Replacements in an antibody Fv modelled against a DUF1491 domain-containing protein

The target is a bacterial DUF1491 domain-containing protein: MFMMSEPRLKTDIWIRAQIRLCDINFIPAVVTRRGDSDAGQVLINLNRLNGTFELFARTSTLDGTPAWRSVTGGNPMDEKAALTFIEREANVDPDIWVLEIEDRDRKYQLDGPVIV

The starting Fv, with each chain numbered sequentially: VH: EVQLLESGGGLVQPGGSLRLSCAASGFTFSSYTMSWVRQAPGKGLEWVSSIDKDRGRTYYADSVKGRFTISRDNSKNTLYLQMNSLRAEDTAVYYCARFGPYNSPGPPGLNVWGQGTTVTVSS VL: QAVLTQPASLSASPGASASLTCTLRSGYNVGRYNIYWYQQKPGSPPQYLLRYSINGDKQQGSGVPSRFSGSKDASANAGILLISGLQSEDEADYYCMIVGIDYIVFGGGTKLTVL

This is the structural model for those sequences.
């Protein structure tokens, strides 16, 4: 394989792939905010089903590898705090996607390194 | 052909300031992220700072945040490091390096290095 | 705790192989990072050797002999630089590097002695 660079998926296609992966593993996932289909930024909202949420913003490393940043440095937040953060981000960037994943058993894995 | 040449090093007292320059030639300077890496005498490499190919985003090691400022002038093909509030632990050879992302058509990583300029912070 | 840990020194005979390890701290997954390797000889700046990517692809620096190769050991959470057919000019300090979202970090370096 001579591929030296990572091809970019359109955001809507990437989102659909995540939903399918969740479906296969019996993890409920829903888009709670639709963004730009081509290049919209992504927030993953992990609902731990115990009153806490963990938010992750899609980003990249300085050398261009897919990565995720924990919004609160690894600390869970309650539902009100999570919704408030999402509303603030959407106000700054109306093209963002939000994918909520109900992951009580911590089975969902992000597709890149997580920076806390 | 591709060359990076640092200048501006010297002897300075603690609390003092220095401005380092790095002259680039042989490549399209404005297309590359640029970095400063330092090496204290007898020690390993320590990343200091990077600046994206436009003048937008800058990145700093925790050890220099708030004291050092990286900048670039693409019209002069020159990278700068303004160093304020210098401390003894800032004593090092400072290298300028060109950075390529892993998925670029050119070489990745810190793929070109200058010869370095020496900064000595003497108490 | 250092993000990247390398043994301080390693010795090997001419013609033998040397395996230089770069172990990531707990909380970092070696499979999620490109691993970059640099060589530094006394009195000289570092030189880029190679990168082993998140996709398992190797990119060799210009003029770097094929006897230098990279790999990863997932069970040890480590990047590996293998130098085969060791020559006296391979005596140098070797650094690994990874790149995060807003940082670059080097290992502490390994001094390779060819005896």
């Amino acid at each position: 394989m001579f591929m030296m660079s990572e091809p970019r998926l359109k955001t809507d296609i990437w989102i659909r792939a995540q939903i399918r992966l969740c479906d296969i593993n019996f993890i409920p996932a829903v888009v709670t905010r639709r963004g730009d289909s081509d290049a919209g930024q992504v927030l993953i909202n992990l609902n731990r089903l115990n009153g806490t949420f963990e938010l992750f913003a899609r980003t990249s490393t300085l050398d261009g590898t897919p990565a995720w940043r924990s919004v609160t440095g690894g600390n869970p937040m309650d539902e009100k705090a999570a919704l408030t953060f999402i509303e603030r981000e959407a106000n700054v960037d109306p093209d963002i996607w939000v994918l909520e994943i109900e992951d009580r058993d911590r089975k969902y894995q992000l597709d890149g390194p997580v920076i806390v | 052909e591709v060359q990076l040449l640092e200048s501006g090093g010297g002897l300075v007292q603690p609390g003092g300031s220095l401005r380092l320059s790095c002259a680039a030639s042989g490549f399209t300077f404005s297309s590359y992220t640029m970095s400063w890496v330092r090496q204290a005498p007898g020690k390993g490499l320590e990343w200091v700072s990077s600046i994206d190919k436009d003048r937008g985003r800058t990145y700093y090691a925790d050890s220099v945040k708030g004291r050092f400022t990286i900048s670039r002038d693409n019209s002069k093909n020159t990278l700068y490091l303004q160093m304020n509030s210098l401390r003894a632990e800032d004593t090092a050879v400072y290298y300028c390096a060109r950075f390529g992302p892993y998925n670029s058509p050119g070489p990745p990583g810190l793929n070109v290095w200058g010869q370095g300029t020496t900064v000595t912070v003497s108490s | 705790q250092a993000v990247l840990t390398q043994p301080a020194s390693l010795s090997a005979s001419p013609g033998a192989s040397a395996s230089l390890t770069c172990t990531l701290r707990s909380g970092y997954n070696v499979g999620r990072y490109n691993i970059y390797w640099y060589q530094q000889k006394p009195g000289s700046p570092p030189q880029y050797l190679l990168r082993y990517s998140i996709n398992g692809d190797k990119q060799q620096g210009s003029g770097v002999p094929s006897r230098f190769s990279g790999s990863k050991d997932a069970s040890a959470n480590a990047g590996i630089l293998l130098i085969s057919g060791l020559q006296s000019e391979d005596e140098a300090d070797y650094y690994c590097m990874i790149v995060g979202i807003d940082y670059i970090v080097f290992g502490g370096g390994t001094k390779l002695t060819v005896l």

All structures and binding effects described here are computed predictions, and experiments might show otherwise.

The first variant carries light-chain Tyr36Arg in CDR-L1. The starting design, which serves as the reference, cannot be placed reliably on the target, so the tyrosine's contacts are unknown. The replacement is expected to reduce affinity and is not kept. The variant's placement is also uncertain, leaving no contacts to explain the result.

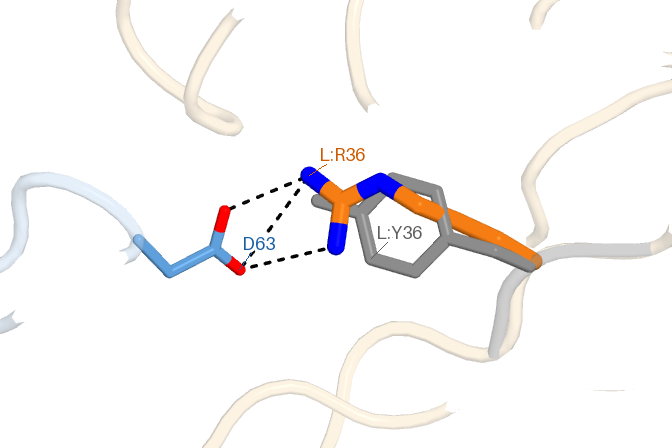
Light-chain Tyr36Arg near target Asp63, with the reference overlaid on the variant's pose, the old side chain gray, the new one orange and the target blue. Only one of the repeated predictions is pictured each time, with dashes for its possible hydrogen bonds; the text goes by what most predictions agree on, which may be fewer bonds.

Light-chain Asp57Gly in CDR-L2 is paired with light-chain Asp102Trp in CDR-L3, where neither aspartate has assignable contacts. Affinity is expected to fall, and the reference stands. The pair removes negative charge and adds a bulky ring, but without a dependable pose or separate variants the cause remains open.

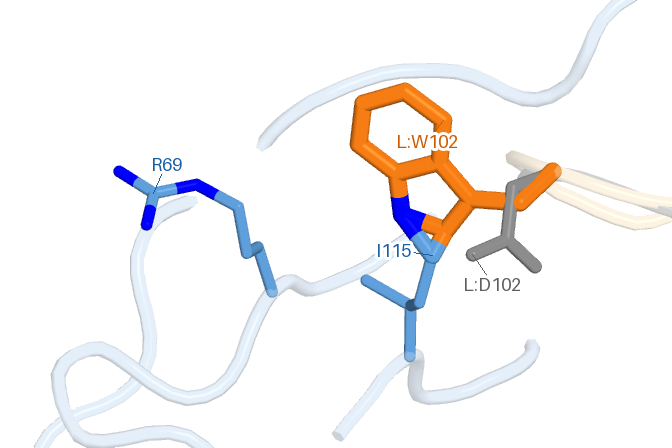
Light-chain Asp102Trp near target Arg69 and Ile115, with the reference overlaid on the variant's pose.

Heavy-chain Tyr59Phe removes the hydroxyl from a CDR-H2 residue whose partners are likewise undefined. Predicted affinity is essentially unchanged, and tyrosine is retained. The binding mode is still unresolved, though the result suggests that the hydroxyl matters little in this background.

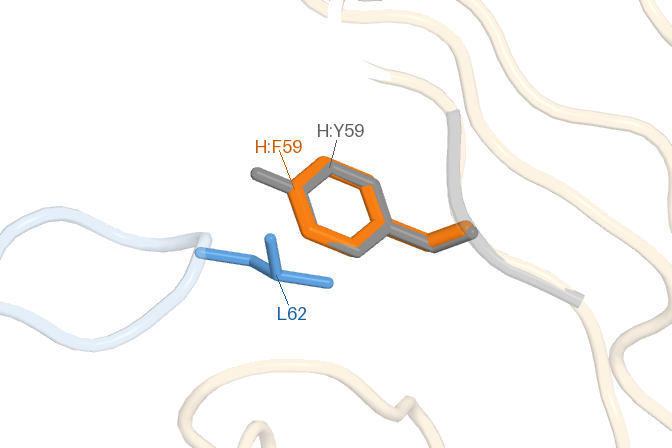
Heavy-chain Tyr59Phe near target Leu62, with the reference overlaid on the variant's pose.

Light-chain Asn34His alters a CDR-L1 asparagine, again without established contacts. This replacement is expected to enhance affinity, and the variant becomes the reference. The complex now has a well-defined modelled pose, in which the histidine rests against target Thr65 and hydrogen-bonds to it. The imidazole probably suits threonine because it offers both a polar partner for the hydroxyl and a flat packing surface.

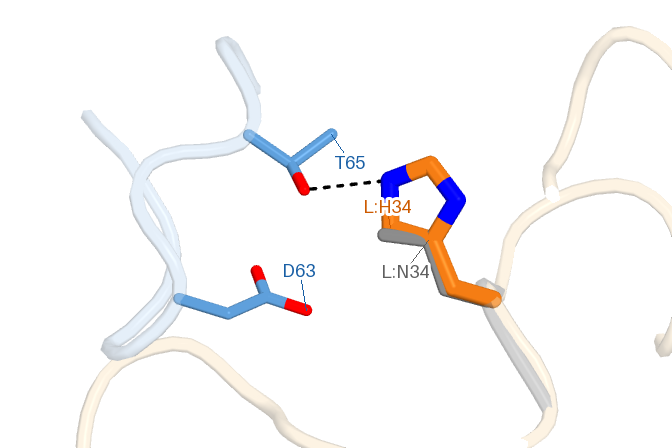
Light-chain Asn34His near target Asp63 and Thr65, with the starting design overlaid on the variant's pose.

The next variant combines heavy-chain Phe99Leu in CDR-H3 with light-chain Val99Ile in CDR-L3. Both original residues lie against target Leu62 and Asp63. Together the replacements are expected to enhance affinity, and both enter the reference. The new side chains touch the same target residues, so the gain may reflect a better fit around this loop, although neither replacement can be credited alone.

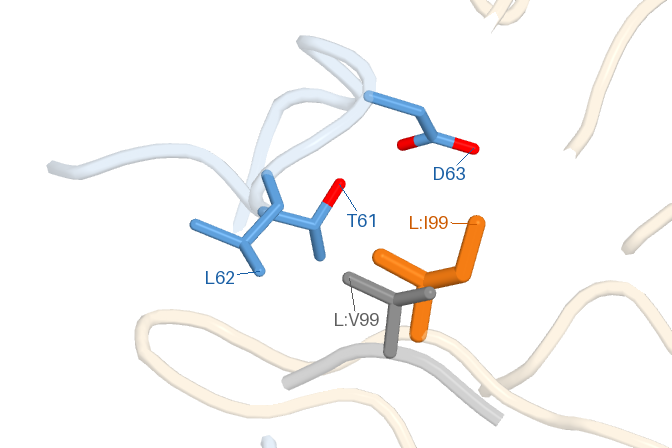
Light-chain Val99Ile beside target Thr61, Leu62 and Asp63.

Heavy-chain Tyr59Gly is combined with light-chain Tyr33His in CDR-L1. The heavy-chain tyrosine contacts target Leu62, while the light-chain tyrosine lies against target Ile115 and hydrogen-bonds to the Val116 backbone. The combination is expected to reduce affinity and is set aside. Glycine makes no consistent contact, and histidine keeps only the Ile115 packing. Light-chain Arg32 also loses its hydrogen bond to the target Val114 backbone, while heavy-chain Arg57 gains one to the target Ser60 backbone. Lost packing at target Leu62, a looser hold on the target's C-terminal segment, or both could be responsible.

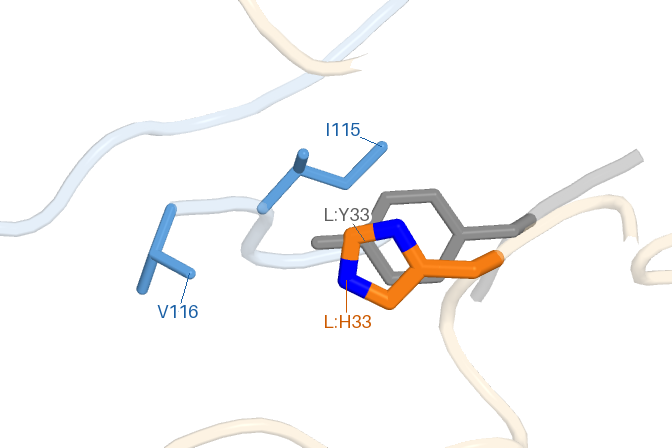
Light-chain Tyr33His beside target Ile115 and Val116.

Light-chain Asp102Asn neutralizes a residue that only grazes target Leu62 and Arg69. A reduction in affinity is expected, so aspartate stays. Asparagine retains just the marginal Leu62 contact, and light-chain Ile101 no longer packs against target Arg69. The carboxylate may attract that arginine and help position it despite little direct contact.

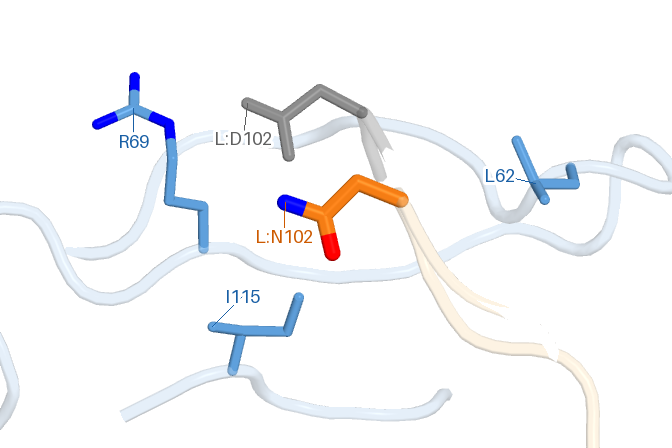
Light-chain Asp102Asn with target Leu62, Arg69 and Ile115.

Heavy-chain Tyr59Leu exchanges the ring that contacts target Leu62 for an aliphatic side chain. Affinity is expected to remain about the same, and the reference is kept. Leucine preserves the contact, which suggests, in line with the phenylalanine variant, that nonpolar surface is sufficient here.

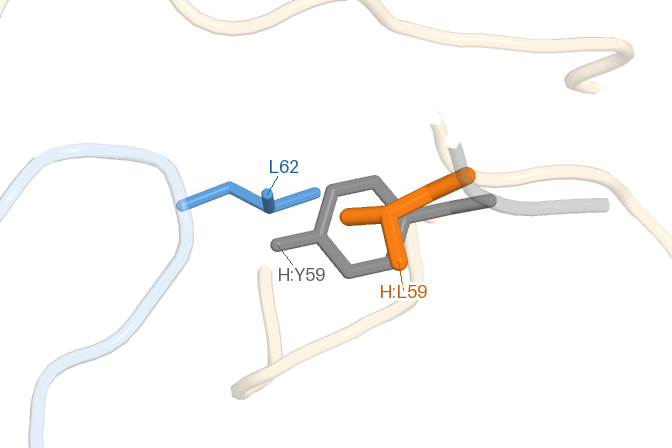
Heavy-chain Tyr59Leu beside target Leu62.

In CDR-L3, light-chain Ile101Thr changes a residue that sits against target Thr59, Arg69 and Ile115. It is expected to reduce affinity and is not adopted. Threonine contacts target Ser60 and Ile115, and light-chain Tyr33 and Tyr103 both lose their hydrogen bonds to the target Val116 backbone. The penalty may owe more to this disturbance of neighboring residues than to side-chain size itself.

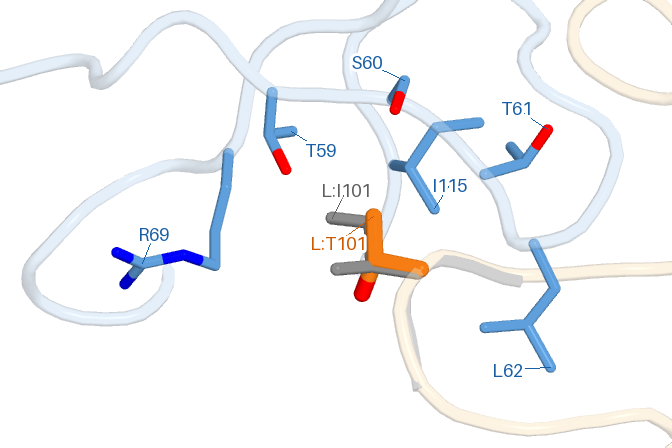
Light-chain Ile101Thr among target Thr59, Ser60, Arg69 and Ile115.

Light-chain Arg32Asn shortens a CDR-L1 residue that touches target Pro113 and hydrogen-bonds to the Val114 backbone. Enhanced affinity is expected, making this variant the reference. Asparagine keeps those interactions and adds packing against target Val114, while light-chain Ile54 comes into contact with target Pro113. A compact polar side chain plausibly lets this segment settle closer to the light chain.

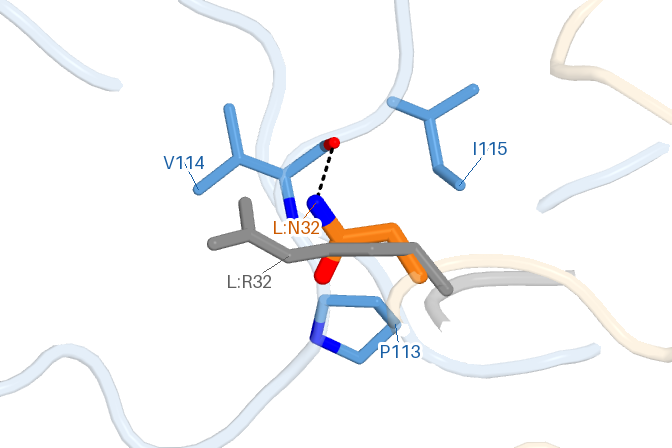
Light-chain Arg32Asn beside target Pro113, Val114 and Ile115.

Heavy-chain Asn103Trp enlarges a CDR-H3 residue that contacts target Met3. No appreciable change in affinity is expected, and asparagine remains. Tryptophan reaches target Glu6 as well as Met3, but extra contact with this possibly flexible N-terminal region appears to add little.

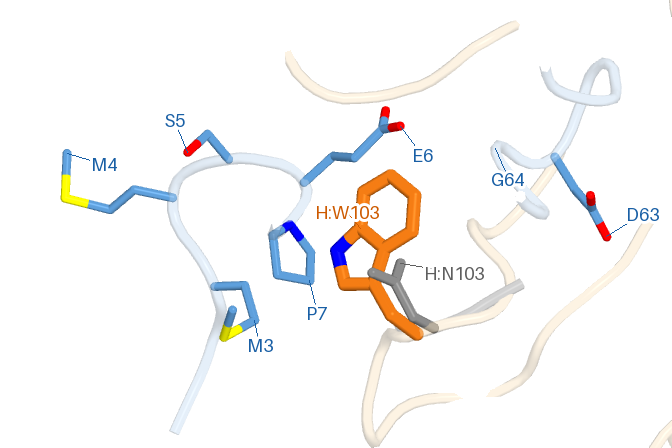
Heavy-chain Asn103Trp with target Met3 through Pro7, Asp63 and Gly64.

Light-chain Asn32Asp and Ile101Gly are introduced together. The asparagine engages target Pro113 and Val114, and the isoleucine target Thr59, Arg69 and Ile115. The pair is expected to leave affinity much as it is, and neither is carried forward. Aspartate reproduces the asparagine's packing and hydrogen bond, whereas glycine only brushes target Ser60, Thr61, Leu62 and Ile115. The contacts do not fully explain why the lost packing is tolerated. Aspartate may compensate, or glycine may spare the neighboring hydrogen bonds that threonine disrupts.

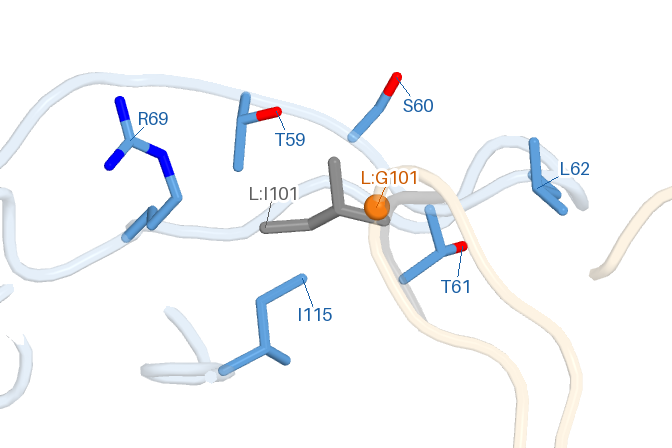
Light-chain Ile101Gly with target Thr59 through Leu62, Arg69 and Ile115.

Heavy-chain Pro101Asp replaces a CDR-H3 proline in faint contact with target Asp63. Expected affinity is similar, so the reference holds. Aspartate lightly touches target Asp63 and Gly64, while target Leu62 gains packing from heavy-chain Ser50 and a main-chain hydrogen bond with light-chain Ile101. Repulsion between the aspartates or greater loop flexibility might offset these additions.

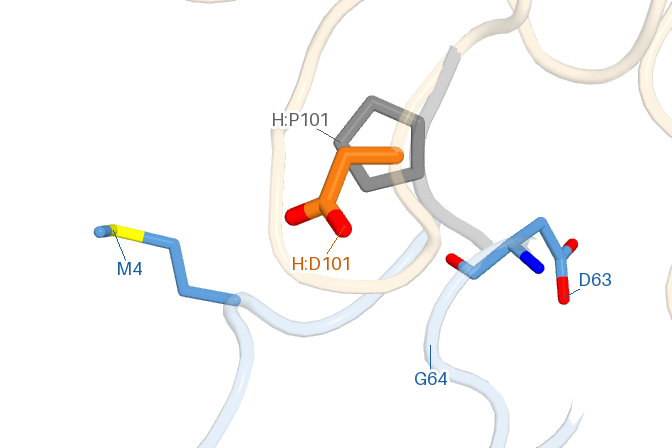
Heavy-chain Pro101Asp near target Met4, Asp63 and Gly64.

Light-chain Tyr33Met replaces the tyrosine that lies against target Ile115 and hydrogen-bonds to the Val116 backbone. It is expected to reduce affinity greatly and is discarded. Methionine keeps the packing but not the bond. Light-chain Asn32 loses its packing and hydrogen bond with target Val114, and light-chain His34 its hydrogen bond to target Thr65. New contacts, from light-chain Asn32 to target Gly112 and from light-chain Tyr103 to target Ile115, apparently do not compensate. The tyrosine probably aligns CDR-L1 with the target, consistent with the similar losses in the variant containing light-chain Tyr33His.

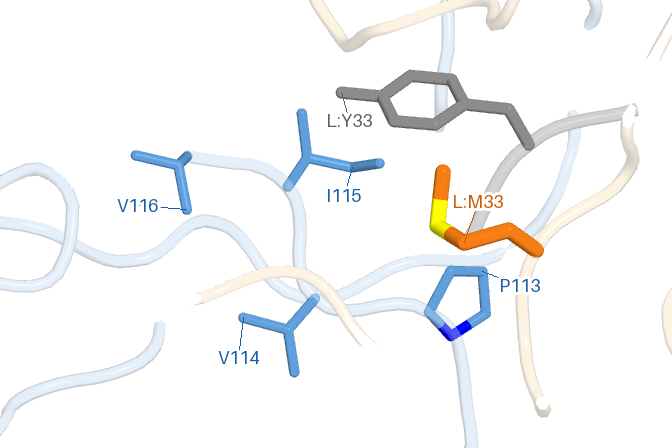
Light-chain Tyr33Met beside target Pro113 through Val116.

Heavy-chain Ser50Arg lengthens a CDR-H2 residue that just reaches target Leu62. A large reduction in affinity is expected, and serine is retained. The variant can no longer be positioned reliably, so its contacts are unknown. A long, charged side chain may crowd the largely nonpolar space that receives the target leucine.

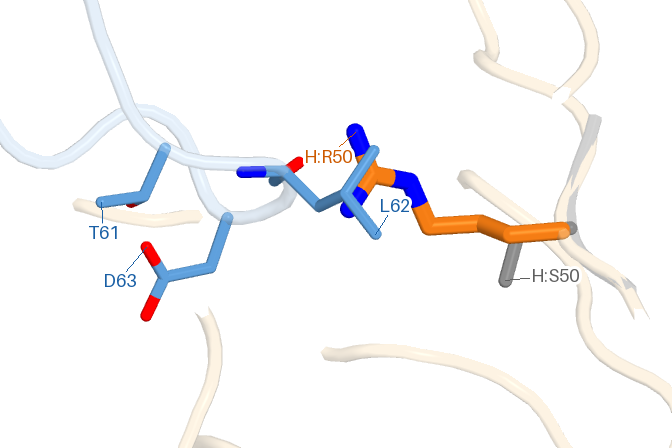
Heavy-chain Ser50Arg near target Thr61, Leu62 and Asp63, with the variant overlaid on the reference pose.

The best-ranked design carries heavy-chain Phe99Leu with light-chain Arg32Asn, Asn34His and Val99Ile. Together these are expected to enhance affinity greatly over the start, and the interface is modelled with confidence.

Its sequence is: VH: EVQLLESGGGLVQPGGSLRLSCAASGFTFSSYTMSWVRQAPGKGLEWVSSIDKDRGRTYYADSVKGRFTISRDNSKNTLYLQMNSLRAEDTAVYYCARLGPYNSPGPPGLNVWGQGTTVTVSS VL: QAVLTQPASLSASPGASASLTCTLRSGYNVGNYHIYWYQQKPGSPPQYLLRYSINGDKQQGSGVPSRFSGSKDASANAGILLISGLQSEDEADYYCMIIGIDYIVFGGGTKLTVL

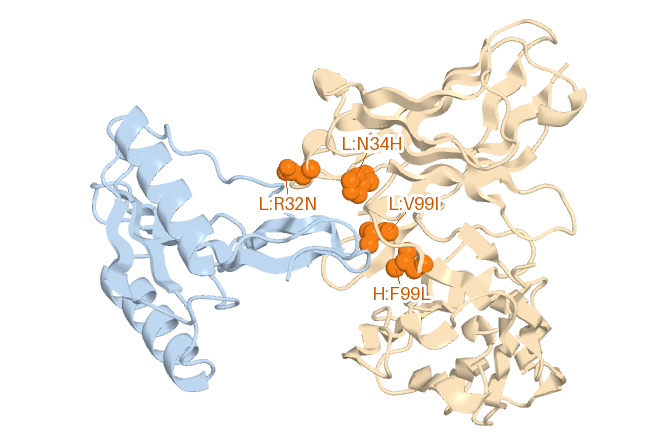
The whole final complex, with the target pale blue, the Fv pale orange and side chains that differ from the start as orange spheres.

The predictions favor a binder that holds both the target's Leu62–Asp63 loop and its Pro113–Val116 segment. Around target Leu62 they favor nonpolar side chains: heavy-chain Leu99, light-chain Ile99 and Ile104, and tyrosine or leucine at heavy-chain position 59. Hydrogen bonds complete this site, from light-chain Tyr36 to target Asp63 and from light-chain His34 to target Thr65, with main-chain pairing of light-chain Gly100 to target Leu62 and of heavy-chain Tyr102 to target Asp63. Along the C-terminal segment they favor residues that bond to the target backbone, namely light-chain Tyr33, Tyr103 and a compact polar residue such as Asn32. Near target Arg69, they favor acidic light-chain Asp102.

The predictions disfavor arginine at heavy-chain position 50 and methionine at light-chain position 33 most strongly, followed by light-chain Arg36, Thr101 and Asn102. Added bulk toward the target's N-terminus brings no predicted benefit.